The target was a lytic transglycosylase from Pseudomonadota.

Target sequence: MSELIRYCKKWFIMKKIAIDPLSEAQALEMHVSGGSYTALVEGGDYPACFIECLLDTKMIGVGFLDVRGREYLTYQFRILSETQLFLSMATYREFDGEGDRVLSGDSYIFKENGELYIRHSHMSPHALEEAQSTFDPAGNYEAFPAFGDYSSLTKVER

Starting minibinder sequence: MYRLISITQRGRVVSVRLRNPDGEIHTIRVRVRRRLSRRELRRLRRNVKALIWYLGWSPDQRFFLRRLKSNIEALLSE

Predicted complex (target, then binder):
């Protein structure tokens, strides 16, 4: 899994740019000390995805970008321990034409107890629909990533 | 569903106040290098509303607030 990875402090959603580049050594220091940093997996004109390692907040976020740099899928992982993550959310966004206006979104909210909450929202007309269901939570656990190896977190199909 | 209540400025601190889905008030504070004009505050309000819509489906409030703050900081560092 050899991927070209860059690091920064934050990804700026509105301008679609990396803020405050970090060297590999600086990012590693944040990883081992429990700080925060962002890993960018190279793609075309924009990263294929960005991984927000918010270790001081016990969360890891993954944003998947389309060819226009729009975040069409977001994962939220809770950090349960030094070795284990739990995928607690997947949000899909649909965009209006070629622009950045979010037309609708579907969020899947996963609980460790097997409860699943589904939210669908759209803008025209503005509406929110909610549903509840169940799922097998065993498939939502992932290993805590080694620095530089985020491949288990960036699977689009789960 | 998060809702923007207000954006205010006192000195060089910009405060963004939100209401969470349970009705609780949360305040994001960001220090700026110089005081923002009225026009700049109106633009910030529009951008923050867009960010809330873009980000607002997270089930974890800490994650949502952390991402929102990060992007507000980026907006204000221009």
């Amino acid at each position: 899994m050899s991927e070209l990875i860059r690091y920064c402090k934050k990804w700026f959603i509105m301008k679609k740019i990396a803020i405050d580049p970090l060297s590999e050594a600086q990012a590693l220091e944040m990883h081992v000390s429990g700080g925060s940093y962002t890993a960018l997996v190279e793609g075309g004109d924009y990263p294929a995805c960005f991984i927000e390692c918010l270790l001081d907040t016990k969360m890891i976020g993954v944003g998947f970008l389309d060819v226009r740099g729009r975040e069409y899928l977001t994962y939220q992982f809770r950090i349960l321990s030094e070795t284990q993550l739990f995928l607690s959310m997947a949000t899909y966004r649909e965009f209006d034409g070629e622009g950045d206006r979010v037309l609708s979104g579907d969020s899947y909210i996963f609980k460790e107890n097997g409860e699943l909450y589904i939210r669908h929202s759209h803008m025209s007309p503005h509406a929110l629909e909610e549903a509840q269901s169940t799922f097998d939570p065993a498939g939502n656990y992932e290993a805590f990533p080694a620095f530089g190896d985020y491949s288990s977190l960036t699977k689009v199909e789960r | 569903m998060y809702r923007l209540i207000s954006i205010t400025q006192r000195g060089r601190v910009v405060s963004v106040r939100l209401r969470n889905p349970d009705g609780e008030i949360h305040t994001i504070r960001v220090r700026v290098r110089r005081r923002l004009s009225r026009r700049e505050l109106r633009r910030l309000r529009r951008n923050v509303k867009a960010l809330i819509w873009y980000l607002g489906w997270s089930p974890d409030q800490r994650f949502f607030l952390r991402r929102l703050k990060s992007n507000i900081e980026a907006l204000l560092s221009e």

All structures, and every verdict on whether binding rose, fell or held, came from computation rather than measurement.

The first variant, L55→T + S70→A + A74→M, reduced predicted binding relative to the starting design, the initial baseline. In the binder's second helix, A70 touched target K10, and M74 extended alanine's contact with target F12 to K10, W11 and I19. In the first helix, however, the shorter, more polar T55 nearly let go of target I13, which may have outweighed those gains.

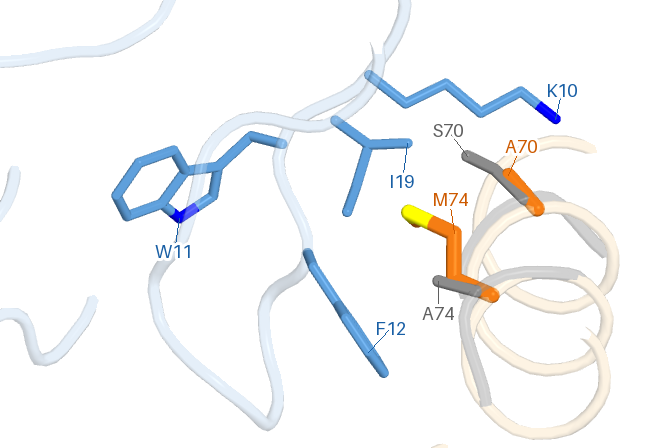
A74→M and S70→A near target K10, W11, F12 and I19, with old side chains gray, new ones orange and target residues blue. Only one of the repeated predictions is pictured each time, with dashes for its possible hydrogen bonds; the description keeps to bonds found in a majority of the models.

With S58→R + F63→L + L75→W, the modelled interaction became much weaker. Binder F63 had lain across target L54, M59, G61 and Q76, whereas the smaller leucine reached only Q76. In the binder's interhelical loop, R58 gave up serine's hydrogen bond to target Q76 and brought a positive charge near target R119. W75 merely kept leucine's partners, so the first two mutations were the likelier causes.

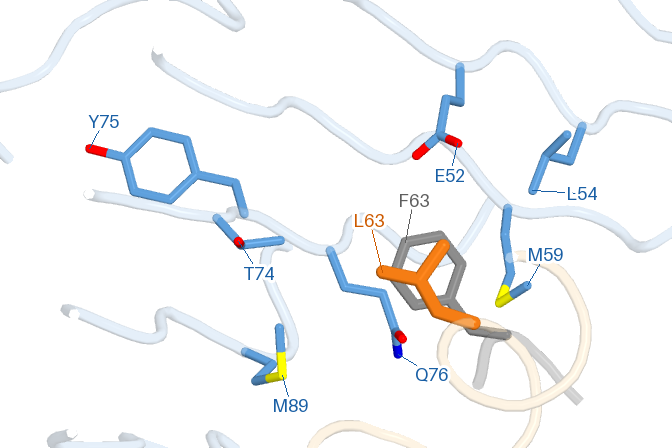
F63→L beside target L54, M59, Q76 and M89.

M1→L + Y54→M + R66→S was expected to be a weaker binder. Methionine at binder position 54 kept target I13 and a backbone hydrogen bond to R93, but lost the tyrosine's contacts with E71, F95 and V102. Shortening R66 removed a salt bridge to target D56 and hydrogen bonds to S36 and T57. Either loss could have mattered, while position 1 made no lasting contact in either form.

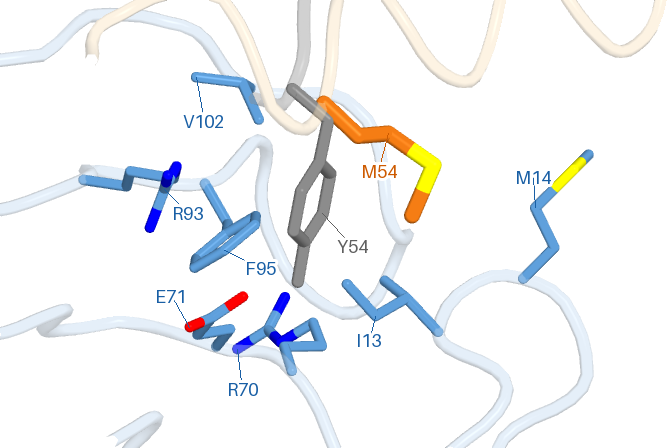
Y54→M among target I13, E71, R93, F95 and V102.

For Y54→Q + S70→Y + N71→I, predicted binding dropped sharply, and the binder could not be placed reliably. The mutations removed the Y54 ring, added bulk near target K10 and eliminated the amide that had hydrogen-bonded to the target I13 backbone. Their shares of the loss could not be separated.

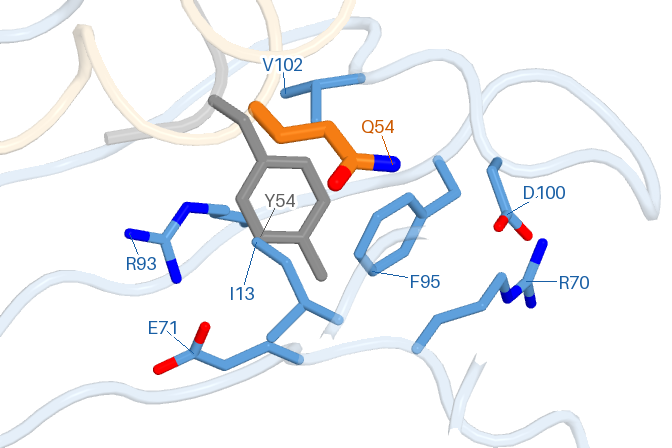
Y54→Q with target I13, E71, R93 and F95.

W53→R strengthened the modelled interaction and became the baseline. Like tryptophan, this first-helix arginine touched target M123 and hydrogen-bonded to the V102 backbone. It left target H126 and lay against R101 despite their like charges. Binder W57 gained contacts with target R93 and V102, although the loop lost others with Q76 and M59. A slimmer side chain may have let the neighboring W57 settle better.

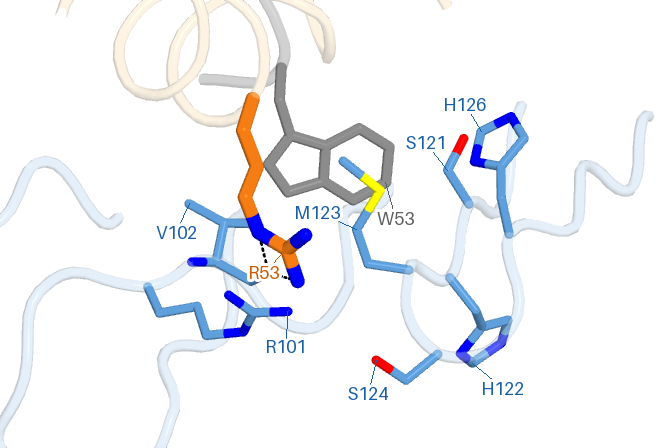
W53→R beside target R101, V102, M123 and H126.

L55→K gave what was expected to be a far weaker binder. Leucine had rested against target I13, but lysine found no stable partner. Binder N71 also lost its packing against I13, and R53 its hydrogen bond to target V102. Together with the earlier threonine, this suggested that position 55 needed a hydrophobic side chain able to cover I13.

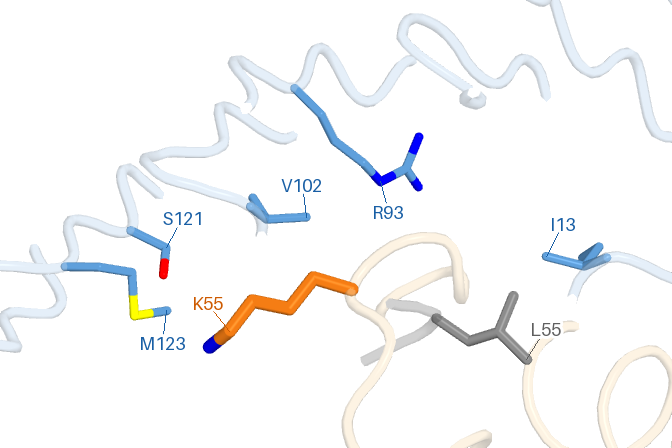
L55→K near target I13, R93 and V102.

After N71→F + A74→F, predicted binding was greatly reduced, with no dependable model of the complex. Phenylalanine could not replace the hydrogen bond from binder N71 to the target I13 backbone, and two rings a helical turn apart may have crowded the strand around target F12.

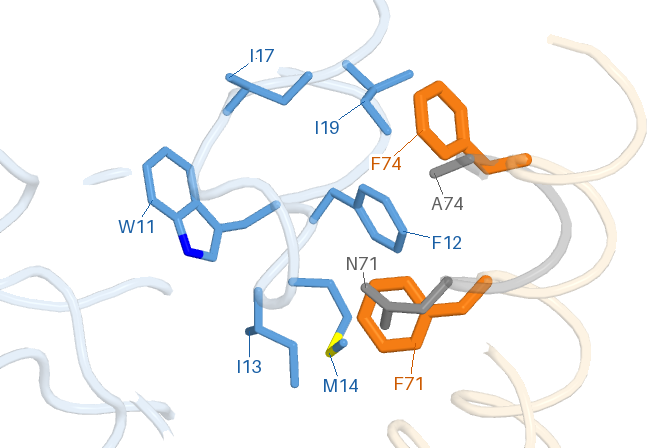
N71→F and A74→F facing target W11, F12, I13 and M14.

The modelled interaction weakened with R62→V + S70→Q + E73→W, all in the second helix. V62 still touched target M59 but lacked arginine's hydrogen bond to the T57 backbone. Q70 and W73 both leaned on target K10, at the price of its salt bridge with binder E73. The new packing apparently did not repay the lost polar bonds.

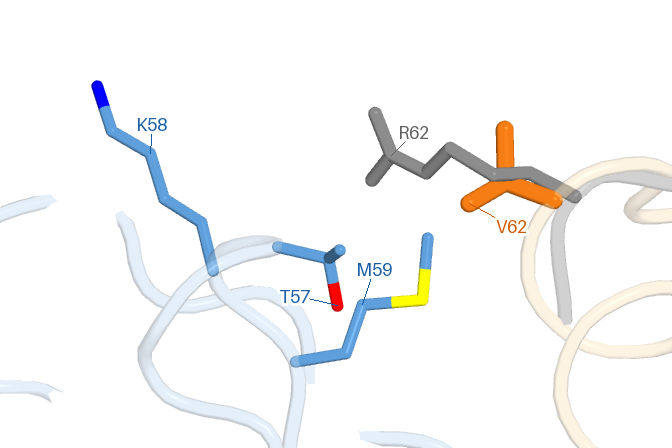
R62→V next to target T57, K58 and M59.

R67→F + L75→R weakened the modelled interaction severely and left the binder's placement uncertain. Binder R67 had formed salt bridges with target E52 and E71, while L75 had covered target F12 and M14. The variant thus offered a nonpolar ring to an acidic pair and a charge to a hydrophobic patch, either of which could have been costly.

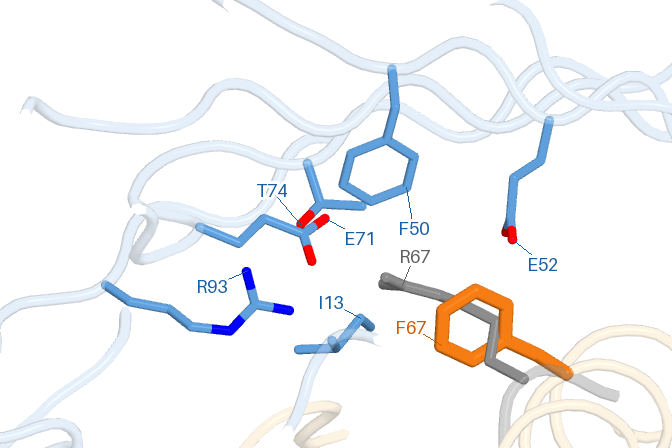
R67→F near target E52, E71 and R93.

R53→F reduced predicted binding. The ring kept target M123, but lost R101 and could not donate the hydrogen bond to the V102 backbone that both arginine and tryptophan had made. Binder Y54 also slipped off target F95, and W57 off R93, so the cost may have included disturbing these neighbors.

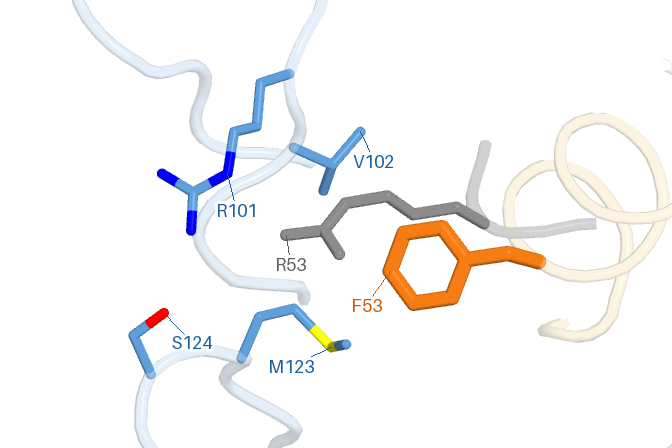
R53→F beside target R101, V102 and M123.

R62→I + E78→R was expected to bind more weakly. Isoleucine, like valine, retained target M59 without the hydrogen bond to T57. At the binder's C-terminus, a glancing contact with target K15 was exchanged for one with I19, which made position 62 the more plausible cause.

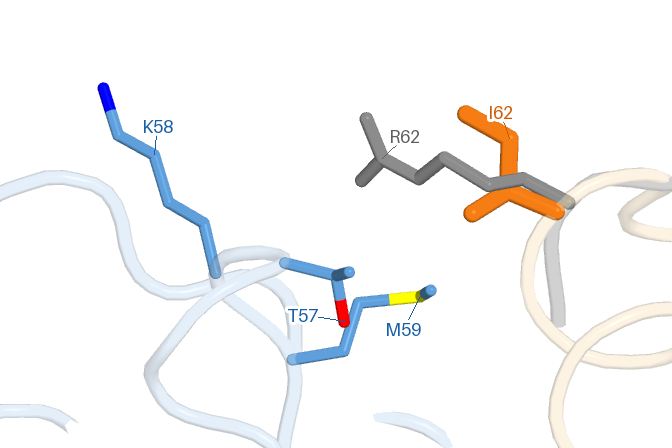
R62→I next to target T57, K58 and M59.

Predicted binding was essentially unchanged by R53→E + W57→P, and the baseline stayed. E53 only grazed target V102 and M123. P57 shed most of tryptophan's contacts but kept target G105, M123 and a backbone hydrogen bond to S107. The contacts did not explain why so much loss was tolerated, but neither arginine nor tryptophan appeared indispensable.

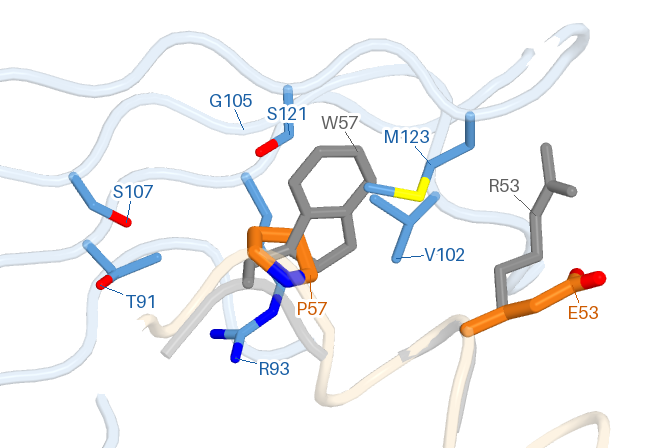
W57→P and R53→E near target V102, G105, S107 and M123.

E78→K left the modelled interaction about as strong as before and was not kept. Glutamate had only brushed target K15 in this baseline, and lysine made no persistent contact. Tolerance of this charge reversal further implicated position 62 in the preceding E78→R variant.

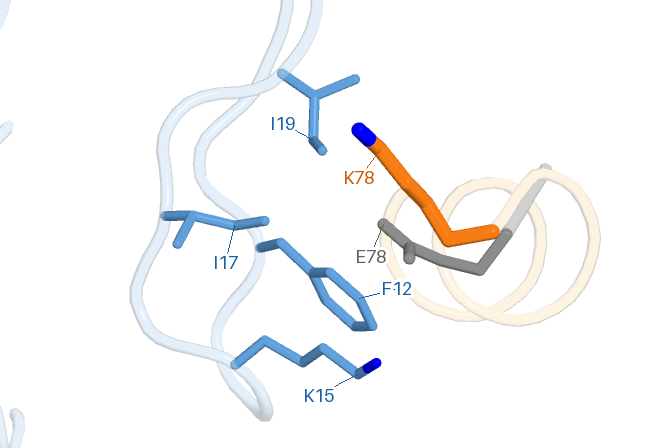
E78→K near target F12, K15 and I19.

With H26→V + N71→Q, predicted binding improved, and both mutations were carried forward. Longer by one methylene, Q71 kept the hydrogen bond to the target I13 backbone and added one to the W11 backbone. Position 26, in a binder strand, stayed clear of the target. Glutamine was therefore the likelier source of the gain, though it was not tested alone.

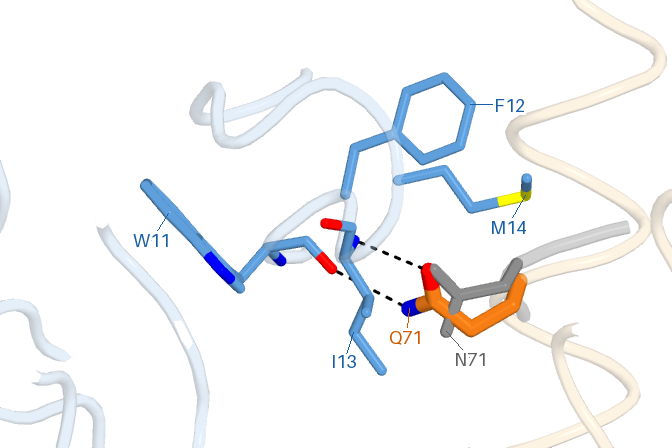
N71→Q along target W11, F12, I13 and M14.

W57→I + S58→T + A74→Q was expected to be a stronger binder and became the new baseline. Binder W57 had by then made only marginal contacts, whereas isoleucine sat against target T91, G105 and M123 with a backbone hydrogen bond to S107. T58 kept target M89 but lost the hydrogen bond to Q76, and Q74 reached beyond target F12 to K10 and I19. The combination gained even though the salt bridge from binder E73 to target K10 disappeared.

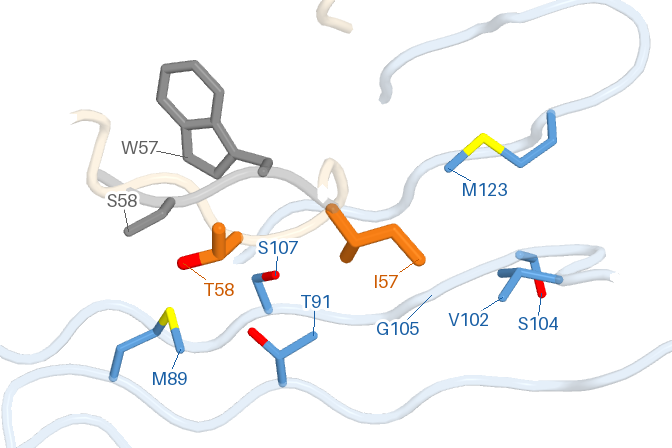
W57→I and S58→T against target M89, T91, G105, S107 and M123.

I57→H made little difference to predicted binding, so isoleucine remained. Histidine preserved target G105, M123 and the backbone bond to S107, while adding contact with V102 and hydrogen bonds to T91 and S121. These additions may have been offset by the cost of taking a polar ring out of water.

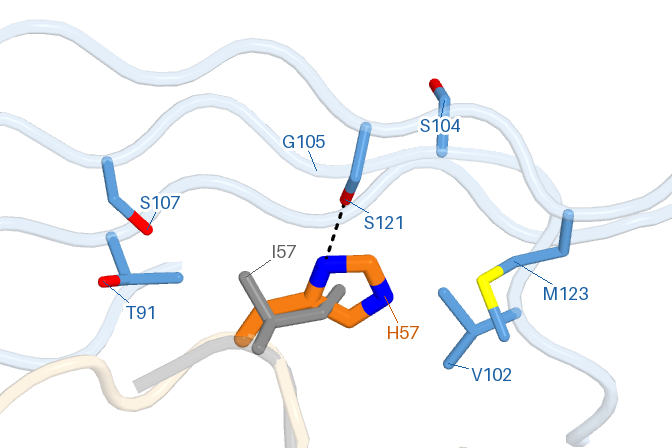
I57→H among target T91, G105, S107, S121 and M123.

The best design carried H26→V + W53→R + W57→I + S58→T + N71→Q + A74→Q. Its interface was modelled with confidence, and its predicted binding was far stronger than at the start.

Final sequence: MYRLISITQRGRVVSVRLRNPDGEIVTIRVRVRRRLSRRELRRLRRNVKALIRYLGITPDQRFFLRRLKSQIEQLLSE

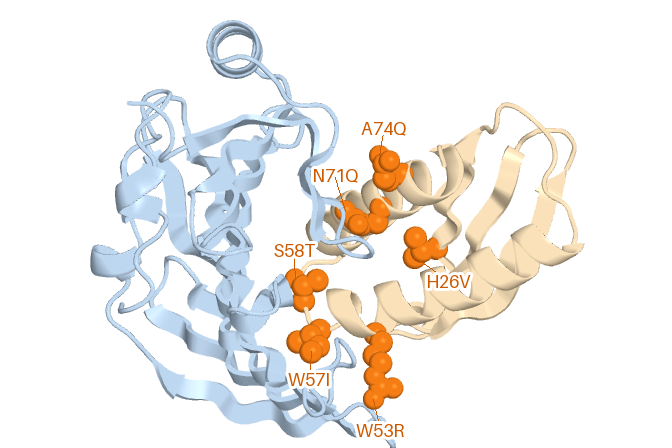
The final complex, with the target pale blue, the binder pale orange and side chains that differ from the start as orange spheres.

Overall, the predictions favored hydrophobic cover for target F12 and I13, combined with hydrogen bonds to exposed target backbone. Single mutations gave the clearest guidance: keep leucine rather than lysine at binder position 55, and prefer arginine to tryptophan or phenylalanine at 53. Position 57 accepted varied side chains where contact with target G105 and M123 and the backbone bond to S107 survived, and position 78 tolerated either charge.

Combined mutations pointed, less certainly, to aromatic residues at binder positions 54 and 63, leucine at 75, and glutamine at 71 and 74 along the target's K10–I13 stretch. They also favored arginines at binder positions 62, 66 and 67, facing the target's T57 backbone, D56 and the E52/E71 pair, respectively. The changes to avoid were trading those polar bonds for nonpolar bulk, placing charges against target F12 or I13, and putting a positive residue at 58 near target R119.